# Changing an antibody Fv against the ribonuclease P protein component

An aspartate in a loop of the ribonuclease P protein component stood out at this site: in the starting model, four consecutive residues of the antibody Fv offered it backbone hydrogen bonds. Every structure and binding outcome described here was computed, not measured.

Target: MTPPETPTSGTATQGTESPAVSVCLDVMKKRSDFLAAARARKQGTKAMMVQARKRRATESVDPDVIRIGYTCSKKVGNAVARNRAKRRMREVARLVLPKVGKPGWDYVLIGRRDETAVRDFVSLQGDLKYALKKLHSDG

Starting Fv: VH: QVQLKQSGPGLVQPGGSLSITCTVSGFSLTEYVIHWVRQSPGKGLEWLGVIWRRGSIKYNTPFTSRLSINKDNSKSQVFFKMNSLQSNDTAIYYCARPEDPDSMGLAYWGQGTLVTVSA VL: DIQMTQSPVILSVSPGERVSFSCRASQSVGNLLHWYQQRTNGSPRLLIKYVSTLQSGIPSRFSGSGSGTDFTLSINSVESEDIADYYCQQHYDLPLTFGAGTKLELK

Here is the predicted structure of the unmutated complex.
Amino acid sequence: MTPPETPTSGTATQGTESPAVSVCLDVMKKRSDFLAAARARKQGTKAMMVQARKRRATESVDPDVIRIGYTCSKKVGNAVARNRAKRRMREVARLVLPKVGKPGWDYVLIGRRDETAVRDFVSLQGDLKYALKKLHSDG
Amino acid sequence: QVQLKQSGPGLVQPGGSLSITCTVSGFSLTEYVIHWVRQSPGKGLEWLGVIWRRGSIKYNTPFTSRLSINKDNSKSQVFFKMNSLQSNDTAIYYCARPEDPDSMGLAYWGQGTLVTVSA
Amino acid sequence: DIQMTQSPVILSVSPGERVSFSCRASQSVGNLLHWYQQRTNGSPRLLIKYVSTLQSGIPSRFSGSGSGTDFTLSINSVESEDIADYYCQQHYDLPLTFGAGTKLELK
């Protein structure tokens, strides 16, 4: 089985304005969902790695839903350091994904040692926006 | 114990409407998708549509203008309505559910509702 | 739409014989292929999901194999209770589509 890797049309903007504003965000919890995202496209930034997967229409999750997962590389450190990085990524996702995430997609944000926890918050938002632009339109 | 029970058989005149209620037990409609499938001599097993856990709906393209699926989670009921029936809509209609919330393959089926469209 | 083609239309075998049912998809469906049994007057019964995973309660004489576009359901020693119609179904894309079925009968 091949994951859906096809970006939206040759421009990155088809359909994003309307559905992204009104969609529901669900948090991913199952290992199998993280594994599926890990096999899909990814884009690194200074403070995080972002994985994105367009779900198949036959999957059980409603097509209008955006799913978001958070994890950290093992280098991030102890539980306190990992929780801080995840907290910052959750805040960034809460602000950015309703605007630029696509319904029917899974995203996983992967924190990086020292960068996720300390990067300027506006810059962290920019990192996610940049990654999504590349992942939605990368050819 | 998982069960899907469908309302009984129907006789419909051409141009009429069909309504089937699928009443479920042993699981919550907030956790499982429900598919509708019919079986006719002319077209065999034919997928009609799905209602997702949160209420999103997709219909098979030929039926989009005349098929309506909705549900009431608190009553554990899924409602199937189709309008403008013709003789080639004579079939057994089924509601069905996958085995697990995330699995594919339709493991649980209703008993079927025979719908006859007679001139 | 993905077309599912089953062959043959009818299989006539003696009890105890091995039988195989063929299913071909018009494009790759990966491993998202399921098999159903339907006895006279019954609802479809899921036999095998994801090509080869037997459902609980299905006798071990049933098996499935294949990938991509070509799939096979096998019964290694047919019993009288296996008289039924057998359908393959792809779950790769909507609309979900079924083969036309293969009828199994005993000589």

H: and L: mark the antibody's heavy and light chains, each numbered sequentially; unprefixed residues belong to the target. The aspartate was D62, cradled by H:R53 through H:S56 in CDR-H2. Along the same target loop, the light chain covered R56 to T58. Each step was compared with the incumbent, the best design so far.

## Step 1: H:M104->E and L:L32->Y

H:M104->E with L:L32->Y was predicted to be harmless, without improving on the start. In CDR-H3, glutamate traded methionine's packing on T58 and E59 for a salt bridge to R56. In CDR-L1, tyrosine lay against R56, which leucine had only grazed. Gains and losses may have cancelled, and neither change was kept.

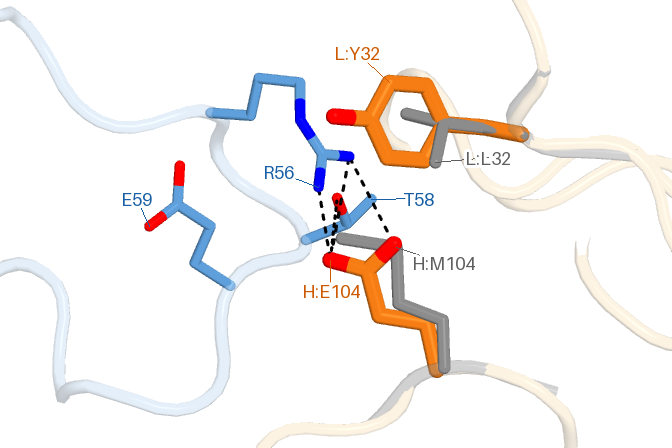
H:M104->E and L:L32->Y near R56, T58 and E59, with old side chains gray, new ones orange and target residues blue. Dashes in these pictures mark polar contacts in a single prediction; the text goes by what most predictions agree on, which may be fewer bonds.

## Step 2: H:P98->Y, L:L32->Y and L:Y92->E

Together, H:P98->Y, L:L32->Y and L:Y92->E were predicted to improve binding. H:Y98 in CDR-H3 hydrogen-bonded to the T58 backbone, where proline had made no lasting contact. L:Y32 both packed against R56 and hydrogen-bonded to it, while L:E92 in CDR-L3 replaced tyrosine's packing and backbone bond to R56 with a salt bridge.

A ring and a carboxylate suit arginine's flat, positive tip, although no single change could be credited. The shifted pose also brought H:D102 near the like-charged D33. All three changes entered the incumbent.

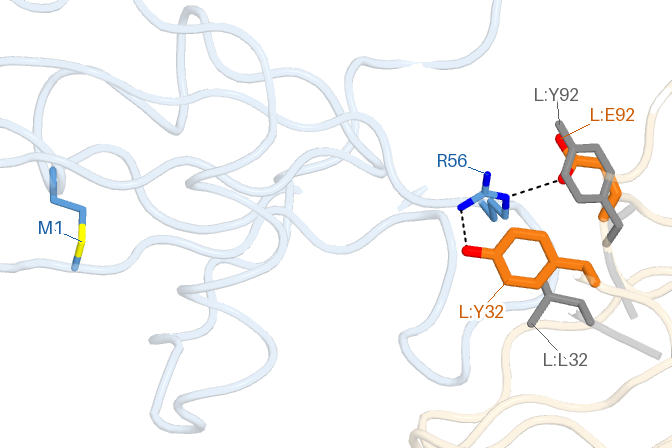
L:Y92->E and L:L32->Y, shown with M1 and R56.

## Step 3: H:R54->Q and H:D102->E

The variant with H:R54->Q and H:D102->E was expected to be a weaker binder. Glutamine kept the backbone bond to D62 and hydrogen-bonded to D26, but lost arginine's packing on V65. In CDR-H3, H:E102 lost the K30 salt bridge yet stayed near D33, probably leaving repulsion without compensation. The pair was dropped.

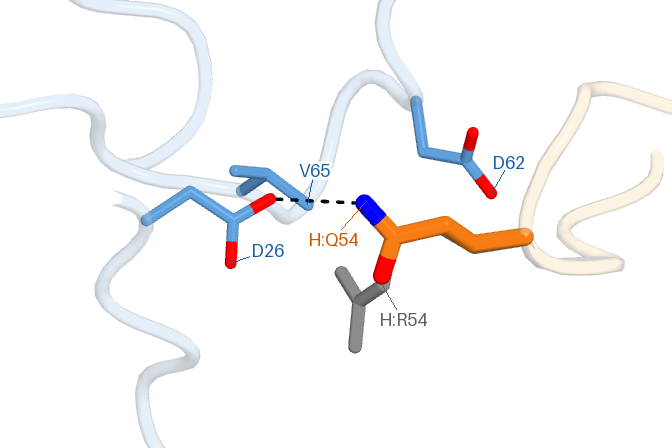
H:R54->Q beside D26, D62 and V65.

## Step 4: H:Y98->F and L:Y32->M

H:Y98->F plus L:Y32->M was predicted to impair binding, so the incumbent stayed. Phenylalanine, lacking the hydroxyl, lost the bond to the T58 backbone and only brushed T58 and S60. Methionine still packed on R56 but made no hydrogen bond. Either polar loss could have mattered.

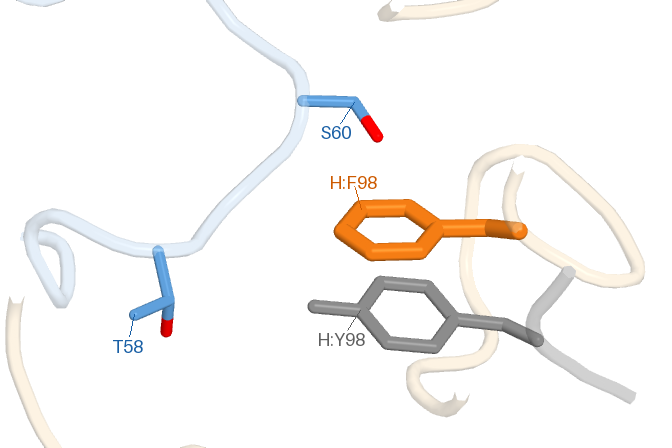
H:Y98->F with T58 and S60.

## Step 5: H:W52->M, H:R53->Q and H:M104->K

Combining H:W52->M, H:R53->Q and H:M104->K was predicted to be very harmful, and the variant was discarded. It could not be placed reliably, so its contacts were unknown. Tryptophan had bonded to the E59 backbone and covered S60, D62 and P63, a job methionine would struggle to do. However, arginine's contacts with S60 to D62 and H:M104's with T58 and E59 were also at stake.

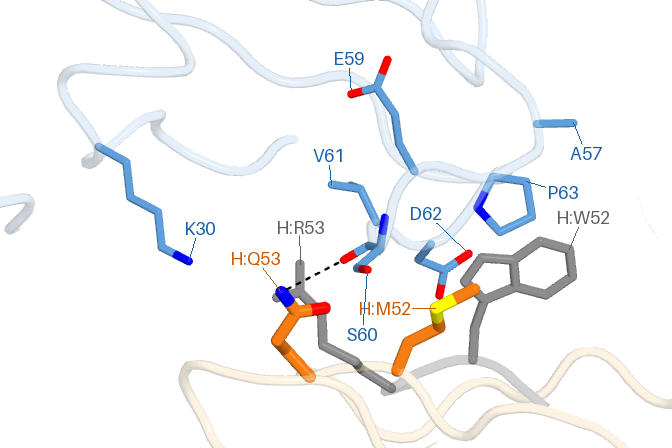
H:W52->M and H:R53->Q, shown with K30, A57 and E59 through P63.

## Step 6: H:Y98->F and L:L94->H

Pairing H:Y98->F with L:L94->H was predicted to diminish binding. The T58 backbone bond vanished again, and histidine in CDR-L3 packed only on T58, whereas leucine had also covered A57. Two setbacks with phenylalanine suggested that the hydroxyl mattered, though it was never removed alone. Neither change survived.

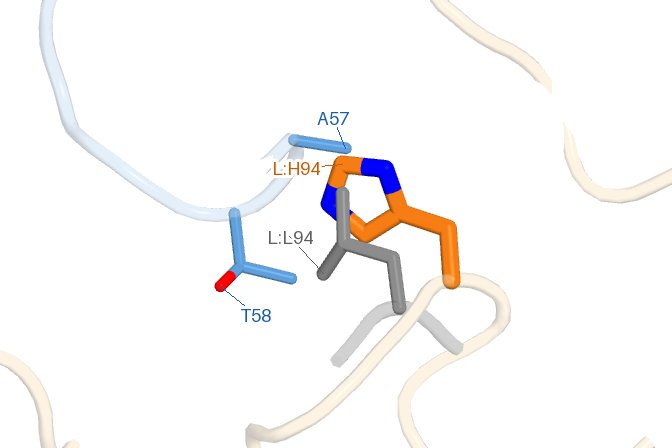
L:L94->H next to A57 and T58.

## Step 7: H:R53->K and H:P101->S

H:R53->K with H:P101->S left predicted binding about the same, and the incumbent held. Lysine kept the S60 packing and backbone bond to D62, but lost the S60 hydrogen bond and V61 contact. Serine in CDR-H3 exchanged proline's backbone bond to S60 for a hydrogen bond to K30, perhaps offsetting the losses.

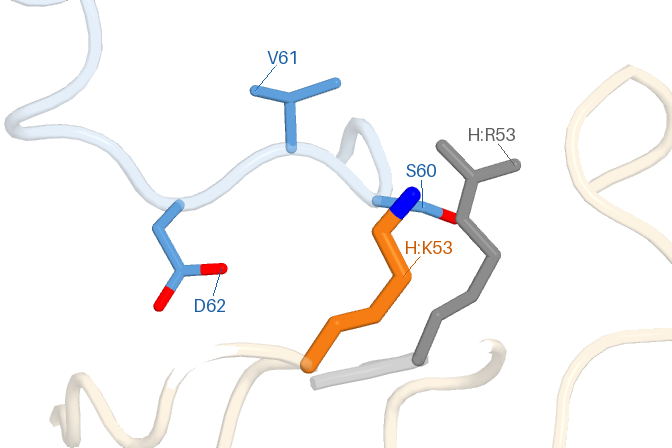
H:R53->K alongside S60, V61 and D62.

## Step 8: H:R53->S and L:Y32->H

H:R53->S and L:Y32->H were predicted to be harmless as a pair, but were not adopted. Serine gave up S60 and V61 while adding a hydrogen bond to D62, suggesting that the long arginine was dispensable. Histidine, another polar ring, reproduced tyrosine's packing and hydrogen bond with R56.

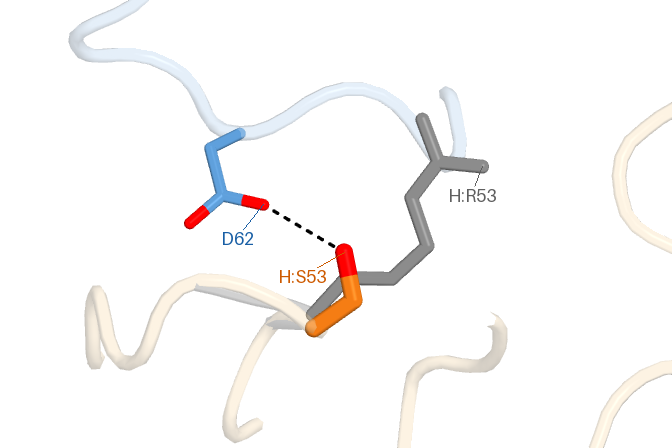
H:R53->S beside D62.

## Step 9: H:P101->E and H:M104->A

Binding was predicted to be little changed by H:P101->E with H:M104->A. Glutamate kept the backbone bond to S60 and added a salt bridge to K30. Alanine no longer reached T58 or E59, and L:E92 lost its bridge to R56. The trade looked even, and the incumbent remained.

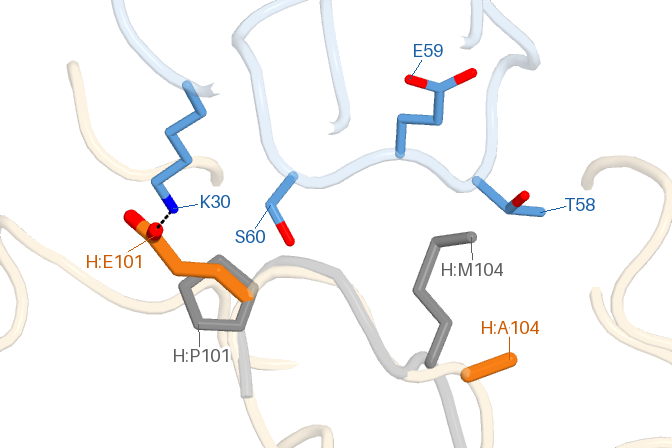
H:P101->E and H:M104->A with K30, T58, E59 and S60.

## Step 10: H:P101->Y, H:D102->S and L:L94->M

The design carrying H:P101->Y, H:D102->S and L:L94->M was expected to be a much weaker binder and was set aside. Tyrosine lost the S60 backbone bond but packed on K30, D33 and V61 and hydrogen-bonded to D33 and R67. Serine gave up the K30 salt bridge, and methionine lost A57. CDR-H2 also lost some packing on S60 and P63, so the bulky ring may have won its contacts by displacing others.

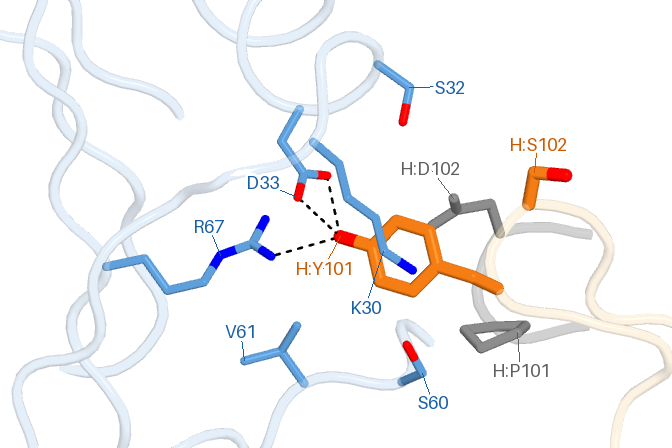
H:P101->Y and H:D102->S among K30, S32, D33, S60, V61 and R67.

## Step 11: H:V33->T, H:S56->D and L:L94->H

H:V33->T, H:S56->D and L:L94->H were jointly predicted to be harmful, and none was kept. Threonine in CDR-H1 still packed on S60, and histidine this time covered both A57 and T58. The likeliest problem was H:D56: despite new contacts with D64, it lost serine's side-chain bond to D62 and put negative charge beside both aspartates.

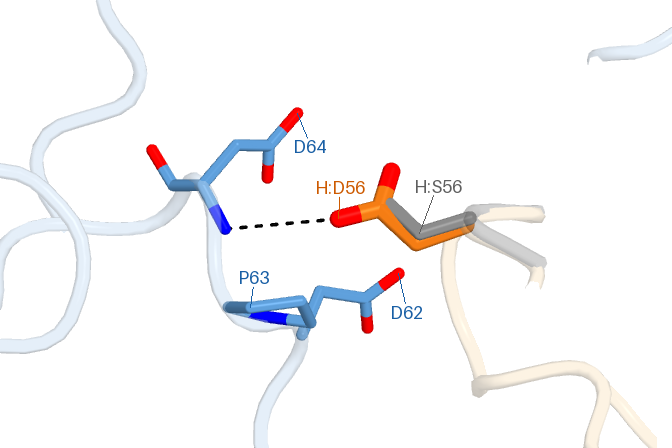
H:S56->D near D62, P63 and D64.

## Step 12: H:R53->L, L:E92->D and L:L94->W

H:R53->L with L:E92->D and L:L94->W was predicted to impair binding severely, leaving the incumbent in place. Aspartate preserved the R56 salt bridge, and tryptophan kept leucine's packing while bonding to the A57 backbone. But H:L53 lost arginine's contacts and scarcely reached D62, and the H:V33–S60, H:W52–E59 and H:G55–D62 contacts disappeared. The large tryptophan may have pushed the target loop out of position.

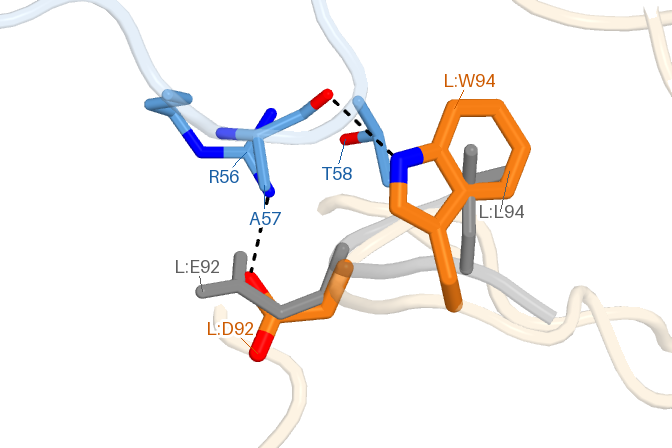
L:L94->W and L:E92->D with R56, A57 and T58.

## Step 13: H:M104->D, L:Y32->L and L:H91->D

The trio H:M104->D, L:Y32->L and L:H91->D was predicted to diminish binding and was rejected. H:D104 abandoned T58 and E59 to form a salt bridge with R56, while L:E92 lost its own. Leucine packed on R56 without tyrosine's hydrogen bond. L:D91 in CDR-L3 made backbone bonds to R56 and T58 but lost histidine's T58 packing. The extra acids apparently competed for one arginine.

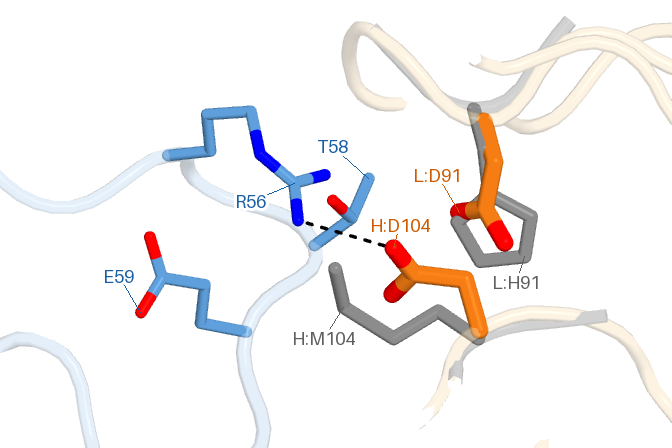
H:M104->D and L:H91->D around R56, T58 and E59.

## Step 14: H:R53->P and L:V29->I

H:R53->P together with L:V29->I was predicted to boost binding, and both joined the incumbent. Direct contacts did not explain this: proline lost arginine's hydrogen bonds and only skimmed S60 and D62, while position 29 in CDR-L1 had no steady contact before or after. H:M104 lost T58, but H:W52 gained packing and a backbone hydrogen bond with V61. Proline may have stiffened CDR-H2 in a useful shape, though isoleucine could also have contributed.

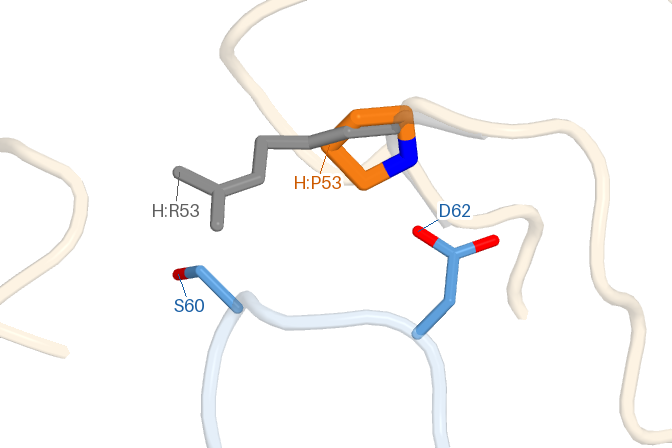
H:R53->P beside S60 and D62.

## The final design

The best design carried H:R53->P, H:P98->Y, L:V29->I, L:L32->Y and L:Y92->E. Its interface was modelled with confidence, and it was expected to be a much stronger binder than the start.

Final Fv: VH: QVQLKQSGPGLVQPGGSLSITCTVSGFSLTEYVIHWVRQSPGKGLEWLGVIWPRGSIKYNTPFTSRLSINKDNSKSQVFFKMNSLQSNDTAIYYCARYEDPDSMGLAYWGQGTLVTVSA VL: DIQMTQSPVILSVSPGERVSFSCRASQSIGNYLHWYQQRTNGSPRLLIKYVSTLQSGIPSRFSGSGSGTDFTLSINSVESEDIADYYCQQHEDLPLTFGAGTKLELK

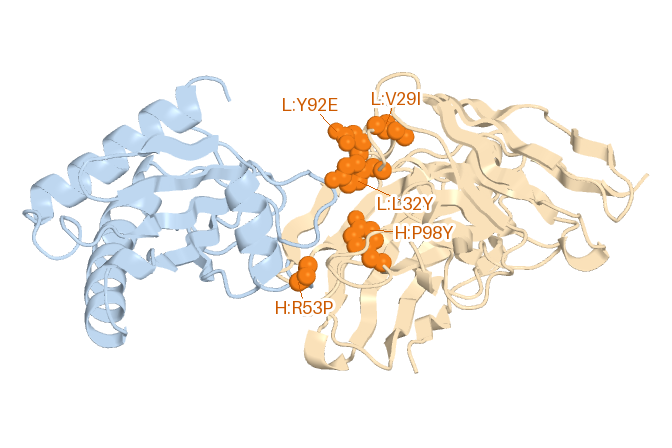
The final complex, with the target pale blue, the binder pale orange and the changed side chains as orange spheres.

## What the predictions favored

Changes always came in groups, so these preferences were inferred. The predictions favored gripping the R56 to D64 loop at both ends. R56 suited a polar ring at L:32 and an acid at L:92. A57 and T58 suited leucine at L:94, histidine at L:91 and the H:Y98 hydroxyl. E59 to P63 suited the broad H:W52 ring, with H:G55 and H:S56 bonding to D62 and proline a good option at H:53. Beside the loop, H:R54 paired with D26 and H:D102 with K30.

The predictions argued against acid beside D62 and D64, crowding R56 with more acids, removing the tyrosines' hydrogen bonds, and large rings at H:101 or L:94.